The target is CMC5_084890, a UPF0102 family protein from Myxococcota, and the sequence used here may cover only one domain. Its site combines strands, which offer backbone hydrogen bonds and nonpolar side chains, with a neighbouring helix that mixes hydrophobic and positively charged residues.

Target sequence: MTTPYQQLGVRAECIVAEHLTANGLRILGRNIRVGRIEIDIVAQDEHVIAIIEVRTRGPGSYVRPLDSIDSRKRARLRRAGTILWERSFSRISEVTRMRFDVAAVHFQPDAATIEYIKAAF

The binder is a nanobody, starting from this sequence: EVQLVESGGGLVQPGGSLRLSCAASGFSISTYAMGWFRQAPGQEREFVALIASDGGRTDYSDSARGRFTISRDNAKNTVYLQMNSLKPEDTGVYFCAASKGGWWVLPGFYDYWGQGTQVTVSS

Modelled complex:
């Protein structure tokens, strides 16, 4: 069935979605595929579309959120964002731009914390 | 020829229930996220419910949560919306929609749409 790491990933996305909603963002979509590229969460923050990459780390492991995403992954996400912008977001009158955020969820045995980087790349 | 055909709408009293169906033809819903939207006269289409292609995740608008249940039967190529505890503000045309690229709460991201079925909640 589902591996422990897949379970952490699903749980992390839920934690981030709750965090986004609590901070006033409207979730527009999750697990979006653009060609072969997968976007974890798309949300609206007032006039800005945020494309959010969710990262997870288990106990005893820490990597800065930006250091956990290599330049190839960042380029793919920008390309996917551009496609979605041209296809759909640019036609939404209240939306003026997009940004790329990173949400890192750090799991400890009895807790989970979020490090959220707005406009990370 | 792709089609989504909604059925099951009608007139119902407040507090009543309806079950909407959306039958797909010309494509398989098994790889699509499916959603229900509604539109009252003079209003924009608004999100009601959605279900991921694997059936494992669902989401609802605030007004639908706790009262409506979306489900899918891939073998019958059909999506359902069970609507309970209906209120006059639920009145509108209900549309079924399909999205290949993930699940979305915005109508502009759906690839296929049905023609809609009227739901009227009034005493």
């Amino acid at each position: 069935m589902t591996t422990p790491y897949q379970q952490l990933g699903v749980r992390a996305e839920c934690i981030v979605a709750e965090h986004l909603t609590a901070n006033g963002l409207r979730i527009l979509g999750r697990n979006i595929r653009v060609g072969r590229i997968e976007i974890d969460i798309v949300a609206q923050d007032e006039h800005v579309i945020a494309i959010i990459e969710v990262r997870t780390r288990g106990p005893g492991s820490y990597v800065r959120p930006l250091d956990s995403i290599d330049s190839r992954k960042r380029a793919r996400l920008r390309r996917a964002g551009t496609i979605l912008w041209e296809r759909s977001f640019s036609r939404i009158s209240e939306v003026t731009r997009m940004r790329f955020d990173v949400a890192a969820v750090h799991f400890q045995p009895d807790a989970a914390t979020i490090e959220y980087i707005k406009a990370a790349f | 020829e792709v089609q989504l055909v909604e059925s099951g709408g009608g007139l119902v009293q407040p507090g009543g229930s309806l079950r909407l169906s959306c039958a797909a033809s010309g494509f398989s819903i098994s790889t699509y996220a499916m959603g229900w939207f509604r539109q009252a006269p003079g209003q924009e289409r608004e999100f009601v419910a959605l279900i991921a292609s694997d059936g494992g995740r669902t989401d609802y608008s605030d007004s639908a949560r706790g009262r409506f249940t979306i489900s899918r039967d891939n073998a019958k190529n059909t999506v359902y919306l069970q609507m309970n505890s209906l209120k006059p503000e639920d009145t509108g045309v209900y549309f079924c929609a399909a999205s290949k690229g993930g699940w979305w709460v915005l109508p502009g991201f759906y690839d296929y749409w049905g023609q809609g079925t009227q739901v009227t909640v009034s005493s």

Numbering runs sequentially along each chain, not by an antibody scheme. All structures are predicted, and every outcome comes from comparing those modelled interfaces rather than from measurement. Each variant is made from, and judged against, the best design so far, called the reference.

## Position 108

What does G108->D do in the binder's third antigen-binding loop, CDR3?

Result: It is predicted to boost binding greatly and becomes the reference. Glycine only grazes target S88, whereas aspartate rests against it, hydrogen-bonds to it and forms a salt bridge with target R91. Binder F109 also gains contact with target R87. A short acidic side chain appears to suit this basic helix.

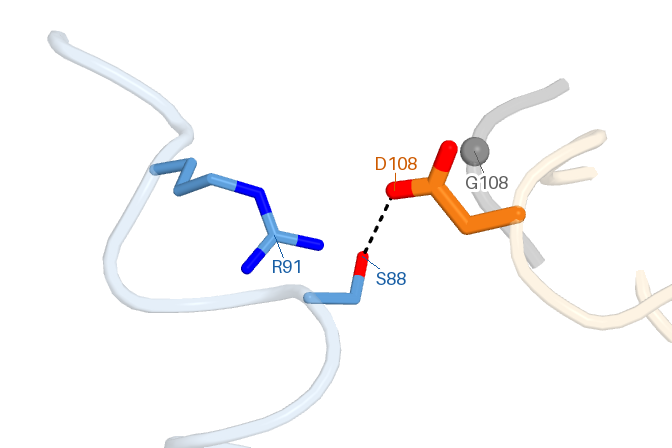
G108->D beside target S88 and R91, with the old side chain gray, the new one orange and target residues blue. Here and below, any dashes link polar atoms that lie close in one sampled model; the text goes by what most predictions agree on, which may be fewer bonds.

## Position 101

How does G101->A in CDR3 fare?

Result: The variant ranks far lower, so glycine stays. Alanine keeps the backbone hydrogen bond with target R33 and adds packing there, but binder F109 loses contact with target F89. The loop may need glycine's flexibility, though the contacts alone do not explain so large a drop.

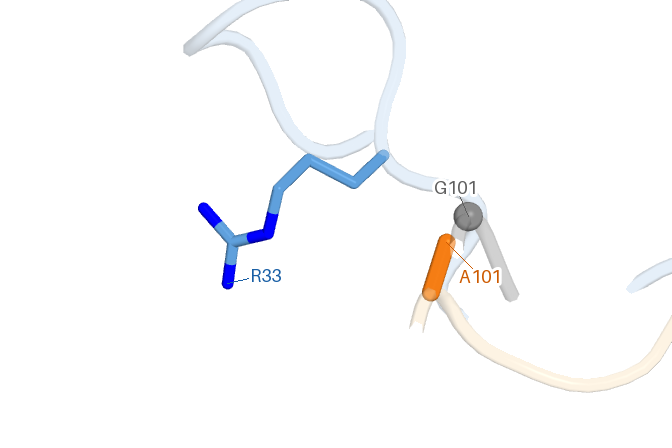
G101->A beside target R33.

## Positions 57 and 109

What happens when R57->Y in CDR2 accompanies F109->L in CDR3?

Result: This is a poorer predicted binder and is set aside. Tyrosine removes a positive charge near target R30 but makes no lasting contact. Binder F109 lies against target L84, R87, S88 and F89, while leucine only skims the surface. The binder shifts, and its G101 loses the backbone bond to target R33. Lost contacts plausibly outweigh any relief from repulsion.

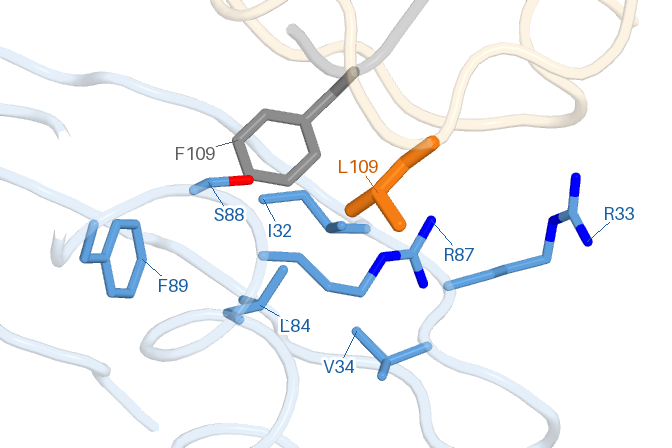
F109->L with target I32, R33, V34, L84, R87, S88 and F89.

## Position 109

And what does F109->L do alone?

Result: It sharply diminishes predicted binding, and the reference is unchanged. Of the ring's target partners, leucine retains just L84. Binder G101, W104 and L106 also lose contacts, suggesting that the ring helps seat this version of the loop. The milder fall in the preceding variant hints that Y57 softens the damage there.

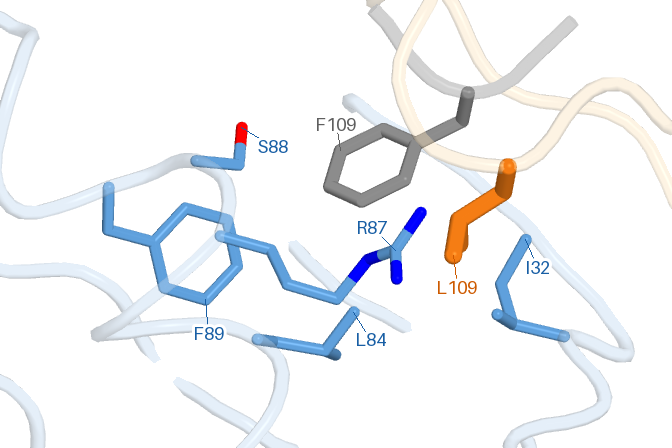
F109->L with target I32, L84, R87, S88 and F89.

## Position 102

What is the effect of G102->K in CDR3?

Result: The variant ranks far below the reference and is dropped. Glycine sits lightly against target R30, N31 and I32. With lysine, the binder cannot be placed reliably, so its contacts are unknown. A long, positive side chain may crowd this strand or be repelled by its arginines.

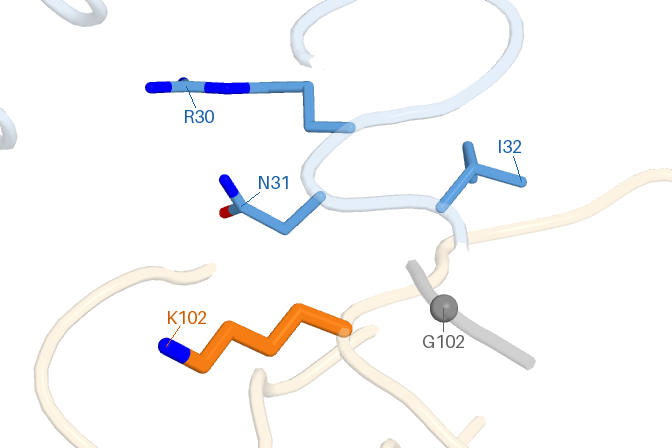
G102->K laid onto the reference's pose, near target R30, N31 and I32.

## Positions 99 and 106

How do the CDR3 replacements S99->L and L106->F perform together?

Result: They give a better predicted binder, and both are carried forward. Position 99 has no stable target contact before or after. At 106, leucine touches target L28 and F89, while phenylalanine covers S88, F89 and I92. Binder W103 gains packing on target I27, L28 and G29, although the G101 backbone bond and some packing on target S88 disappear. The larger ring may fill the hydrophobic patch better, but neither replacement is tested alone.

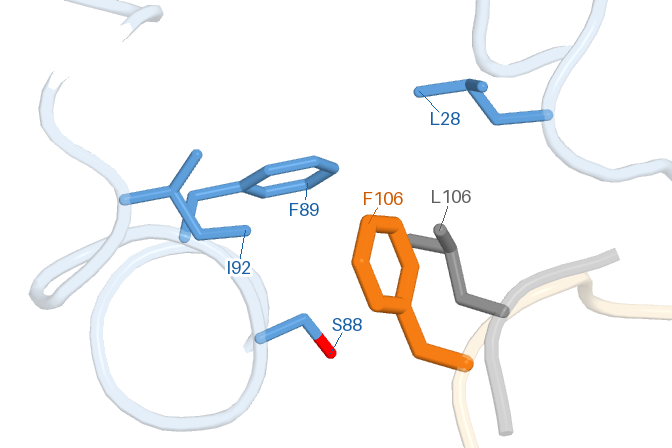
L106->F with target L28, S88, F89 and I92.

## Positions 106 and 108

What follows from combining F106->N with D108->Y in CDR3?

Result: Predicted binding diminishes steeply, and neither is kept. The small, polar asparagine retains target S88 but gives up the nonpolar F89 and I92. Tyrosine hydrogen-bonds to target R87 in place of S88, and binder W104 loses its own bond to S88. Reduced hydrophobic cover and the missing negative charge could both contribute.

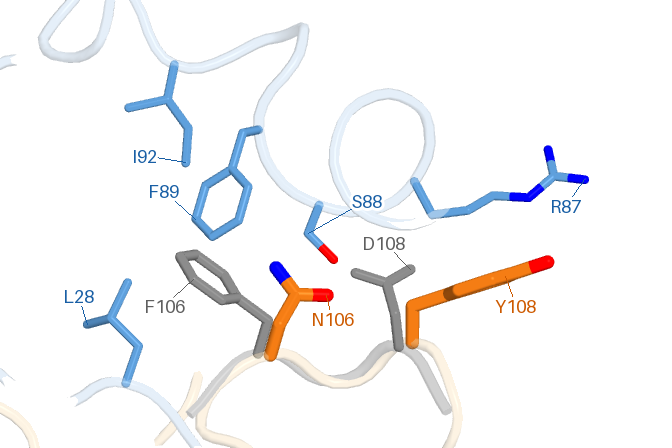
F106->N and D108->Y with target L28, R87, S88, F89 and I92.

## Positions 104 and 105

Where does a variant with W104->I and V105->L in CDR3 rank?

Result: It ranks much lower and is discarded. Tryptophan spans the target's strands and helix, touching L28, G29, I32, V42, L84 and F89 and hydrogen-bonding to S88. Isoleucine reaches only G29 and I32. Leucine at 105 preserves valine's backbone bond and packing with target L28, so the lost ring is the likelier cause. A salt bridge gained between binder D108 and target R91 does not compensate.

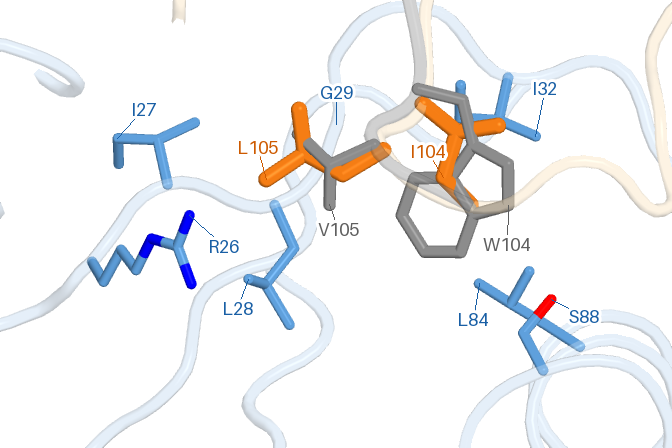
W104->I and V105->L with target R26, I27, L28, G29, I32, L84 and S88.

## Positions 56 and 109

What comes of pairing G56->S in CDR2 with F109->L in CDR3?

Result: The pair ranks higher and forms the new reference. Neither residue at 56 holds a target contact. Phenylalanine at 109 now lies on target I32, V34, L84 and R87, and leucine keeps I32 and L84. Binder W104 loses its bond to target S88.

These contacts do not explain the gain. F109->L lowers the rank in an earlier background, so either S56 helps indirectly or the loop carrying L99 and F106 may accommodate leucine differently.

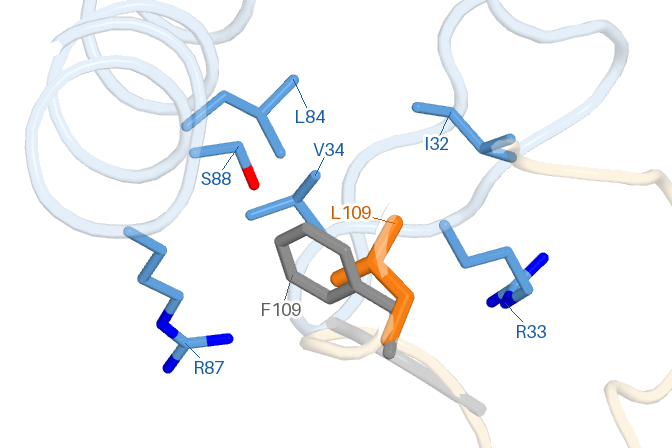
F109->L with target I32, R33, V34, L84, R87 and S88.

## Positions 57 and 107

How does R57->Y in CDR2 fare alongside P107->A in CDR3?

Result: Predicted binding is essentially unchanged, and the reference stands. Either residue at 57 merely brushes target I27, and neither at 107 engages the target consistently. Binder D59 and D108 gain salt bridges to target R26 and R87, respectively, while binder E44 loses one to R91. These exchanges may roughly cancel.

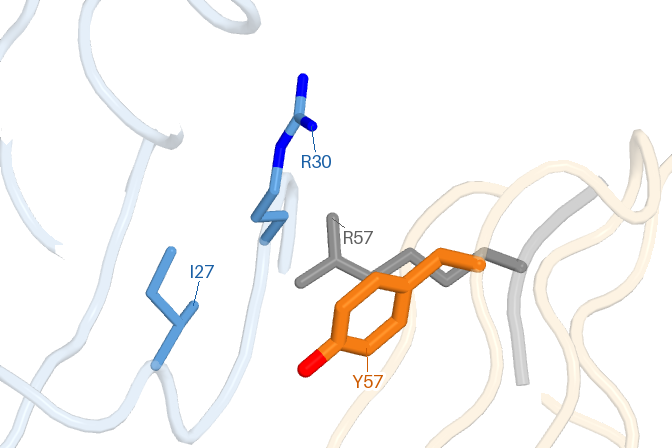
R57->Y near target I27 and R30.

## Positions 107 and 108

What if CDR3 takes both P107->W and D108->Y?

Result: The variant is a far poorer predicted binder and is not retained. Tryptophan adds only a glancing touch on target R87. Tyrosine lies against target I83 and R87 but lacks aspartate's hydrogen bond to S88, and binder L109 loses target L84. Aromatic bulk seems a poor substitute for a compact acidic group here.

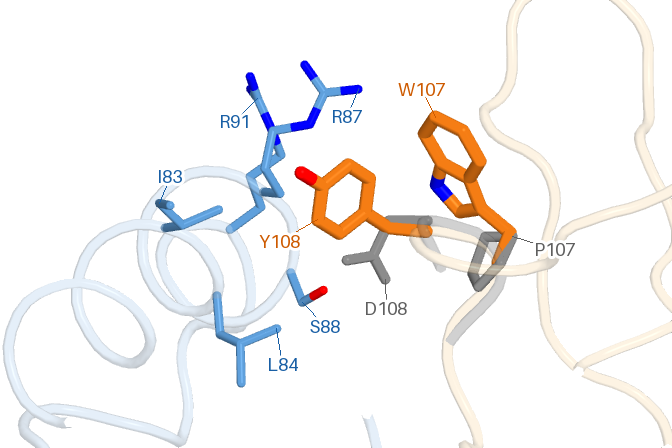
P107->W and D108->Y with target I83, L84, R87, S88 and R91.

## Tyrosine at 109

How does L109->Y in CDR3 compare with the reference?

Result: It ranks lower, so leucine remains. Tyrosine keeps target I32 and L84 and adds V34 and R87. However, binder E44 loses its salt bridge to target R91, G102 its backbone bond to N31, and D108 its packing on R87. The ring's wider reach apparently costs fit elsewhere.

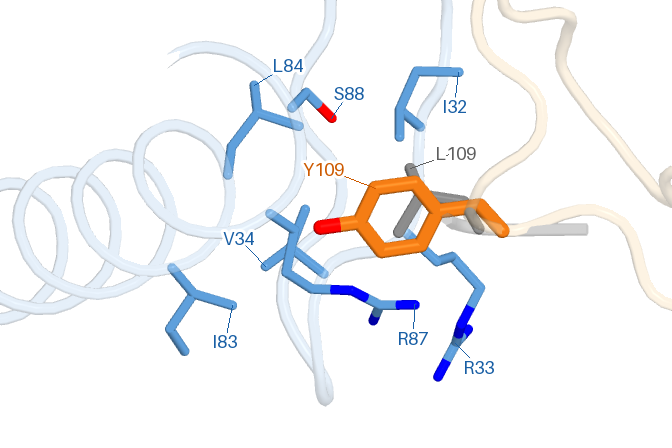
L109->Y with target I32, R33, V34, I83, L84, R87 and S88.

## Positions 106 and 108 again

What do F106->L and D108->G, both starting residues of CDR3, do now?

Result: They are predicted to diminish binding greatly and are left out. Leucine holds target S88 and F89 but misses I92. Glycine forfeits the hydrogen bond to target S88 and scarcely meets R87. The salt bridge from binder E44 to target R91 also goes. This agrees with the earlier gains, though each replacement's share is unknown.

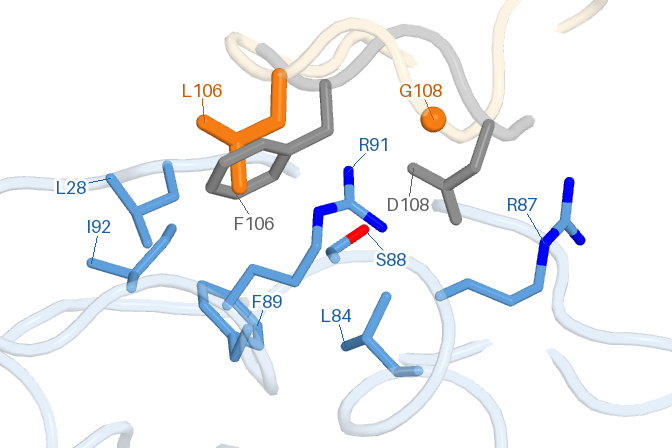
F106->L and D108->G with target L28, L84, R87, S88, F89, R91 and I92.

## Positions 102 and 103

What is the outcome of G102->S with W103->Y in CDR3?

Result: A much poorer predicted binder emerges, leaving the reference in place. Serine touches target N31 but lacks glycine's backbone bond to it. Tyrosine preserves the backbone bond to target R30 and most of tryptophan's packing, but loses L28. Binder L109 also parts from target L84. Either replacement could disturb the close pairing of loop and strand.

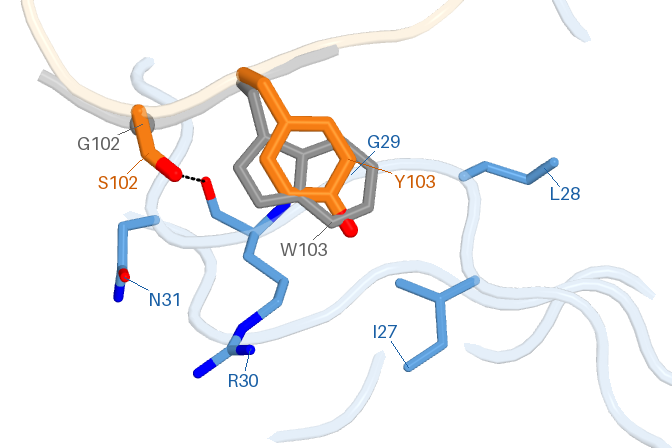
G102->S and W103->Y with target I27, L28, G29, R30 and N31.

## Isoleucine at 109

What does L109->I in CDR3 do?

Result: It diminishes predicted binding and is not adopted. Leucine touches target I32 and L84, while isoleucine touches only I32. The two are equal in size, so branching nearer the backbone probably keeps isoleucine from reaching the helix.

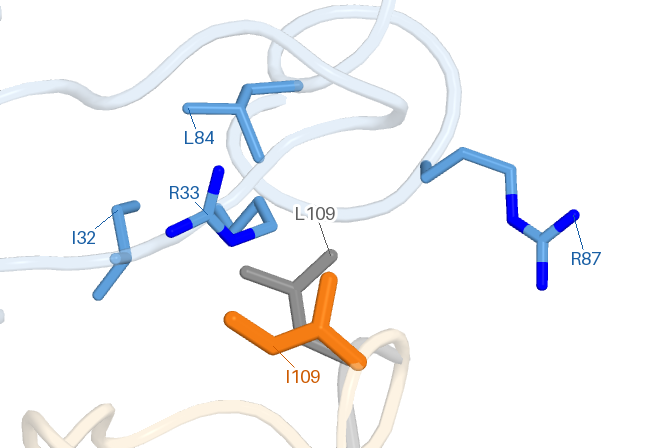
L109->I with target I32, R33, L84 and R87.

## The overall best

The best design carries G56->S, S99->L, L106->F, G108->D and F109->L. It ranks far higher than the start, and its interface is predicted with confidence.

Final sequence: EVQLVESGGGLVQPGGSLRLSCAASGFSISTYAMGWFRQAPGQEREFVALIASDGSRTDYSDSARGRFTISRDNAKNTVYLQMNSLKPEDTGVYFCAALKGGWWVFPDLYDYWGQGTQVTVSS

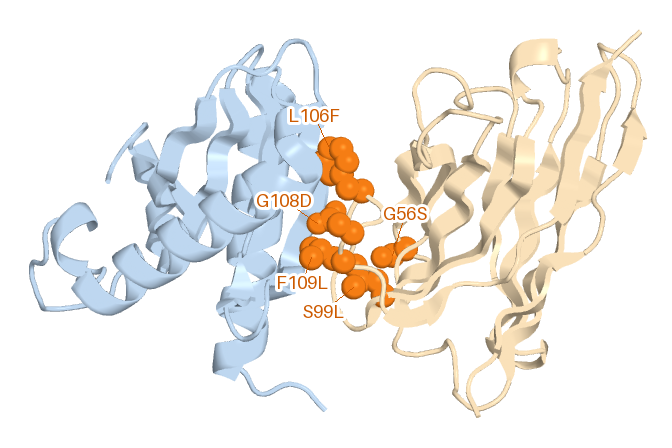
The whole final complex, with the target pale blue, the binder pale orange and side chains that differ from the start as orange spheres.

## What does this target want from a binder?

The predictions favor a CDR3 that pairs with the target's strand and covers the adjoining hydrophobic surface. Binder G102, W103 and V105 make backbone hydrogen bonds to target N31, R30 and L28, respectively. Large aromatics supply much of the packing, with W103 along the strand, W104 between strands and helix, and F106 against target F89 and I92.

At 108, the preference is for aspartate, which hydrogen-bonds to target S88 amid positive charges. At 109, leucine outranks tyrosine and isoleucine in the final loop, although phenylalanine beats it in an earlier one. The binder's framework residues E44 and D62 add salt bridges to target R91 and R26.

The predictions argue against replacing the glycines at 101 and 102, shrinking the aromatics at 103, 104 and 106, or removing the acid at 108, though several of these lessons rest on paired replacements. Extra contacts at one position are no guarantee of a higher rank when others are lost nearby.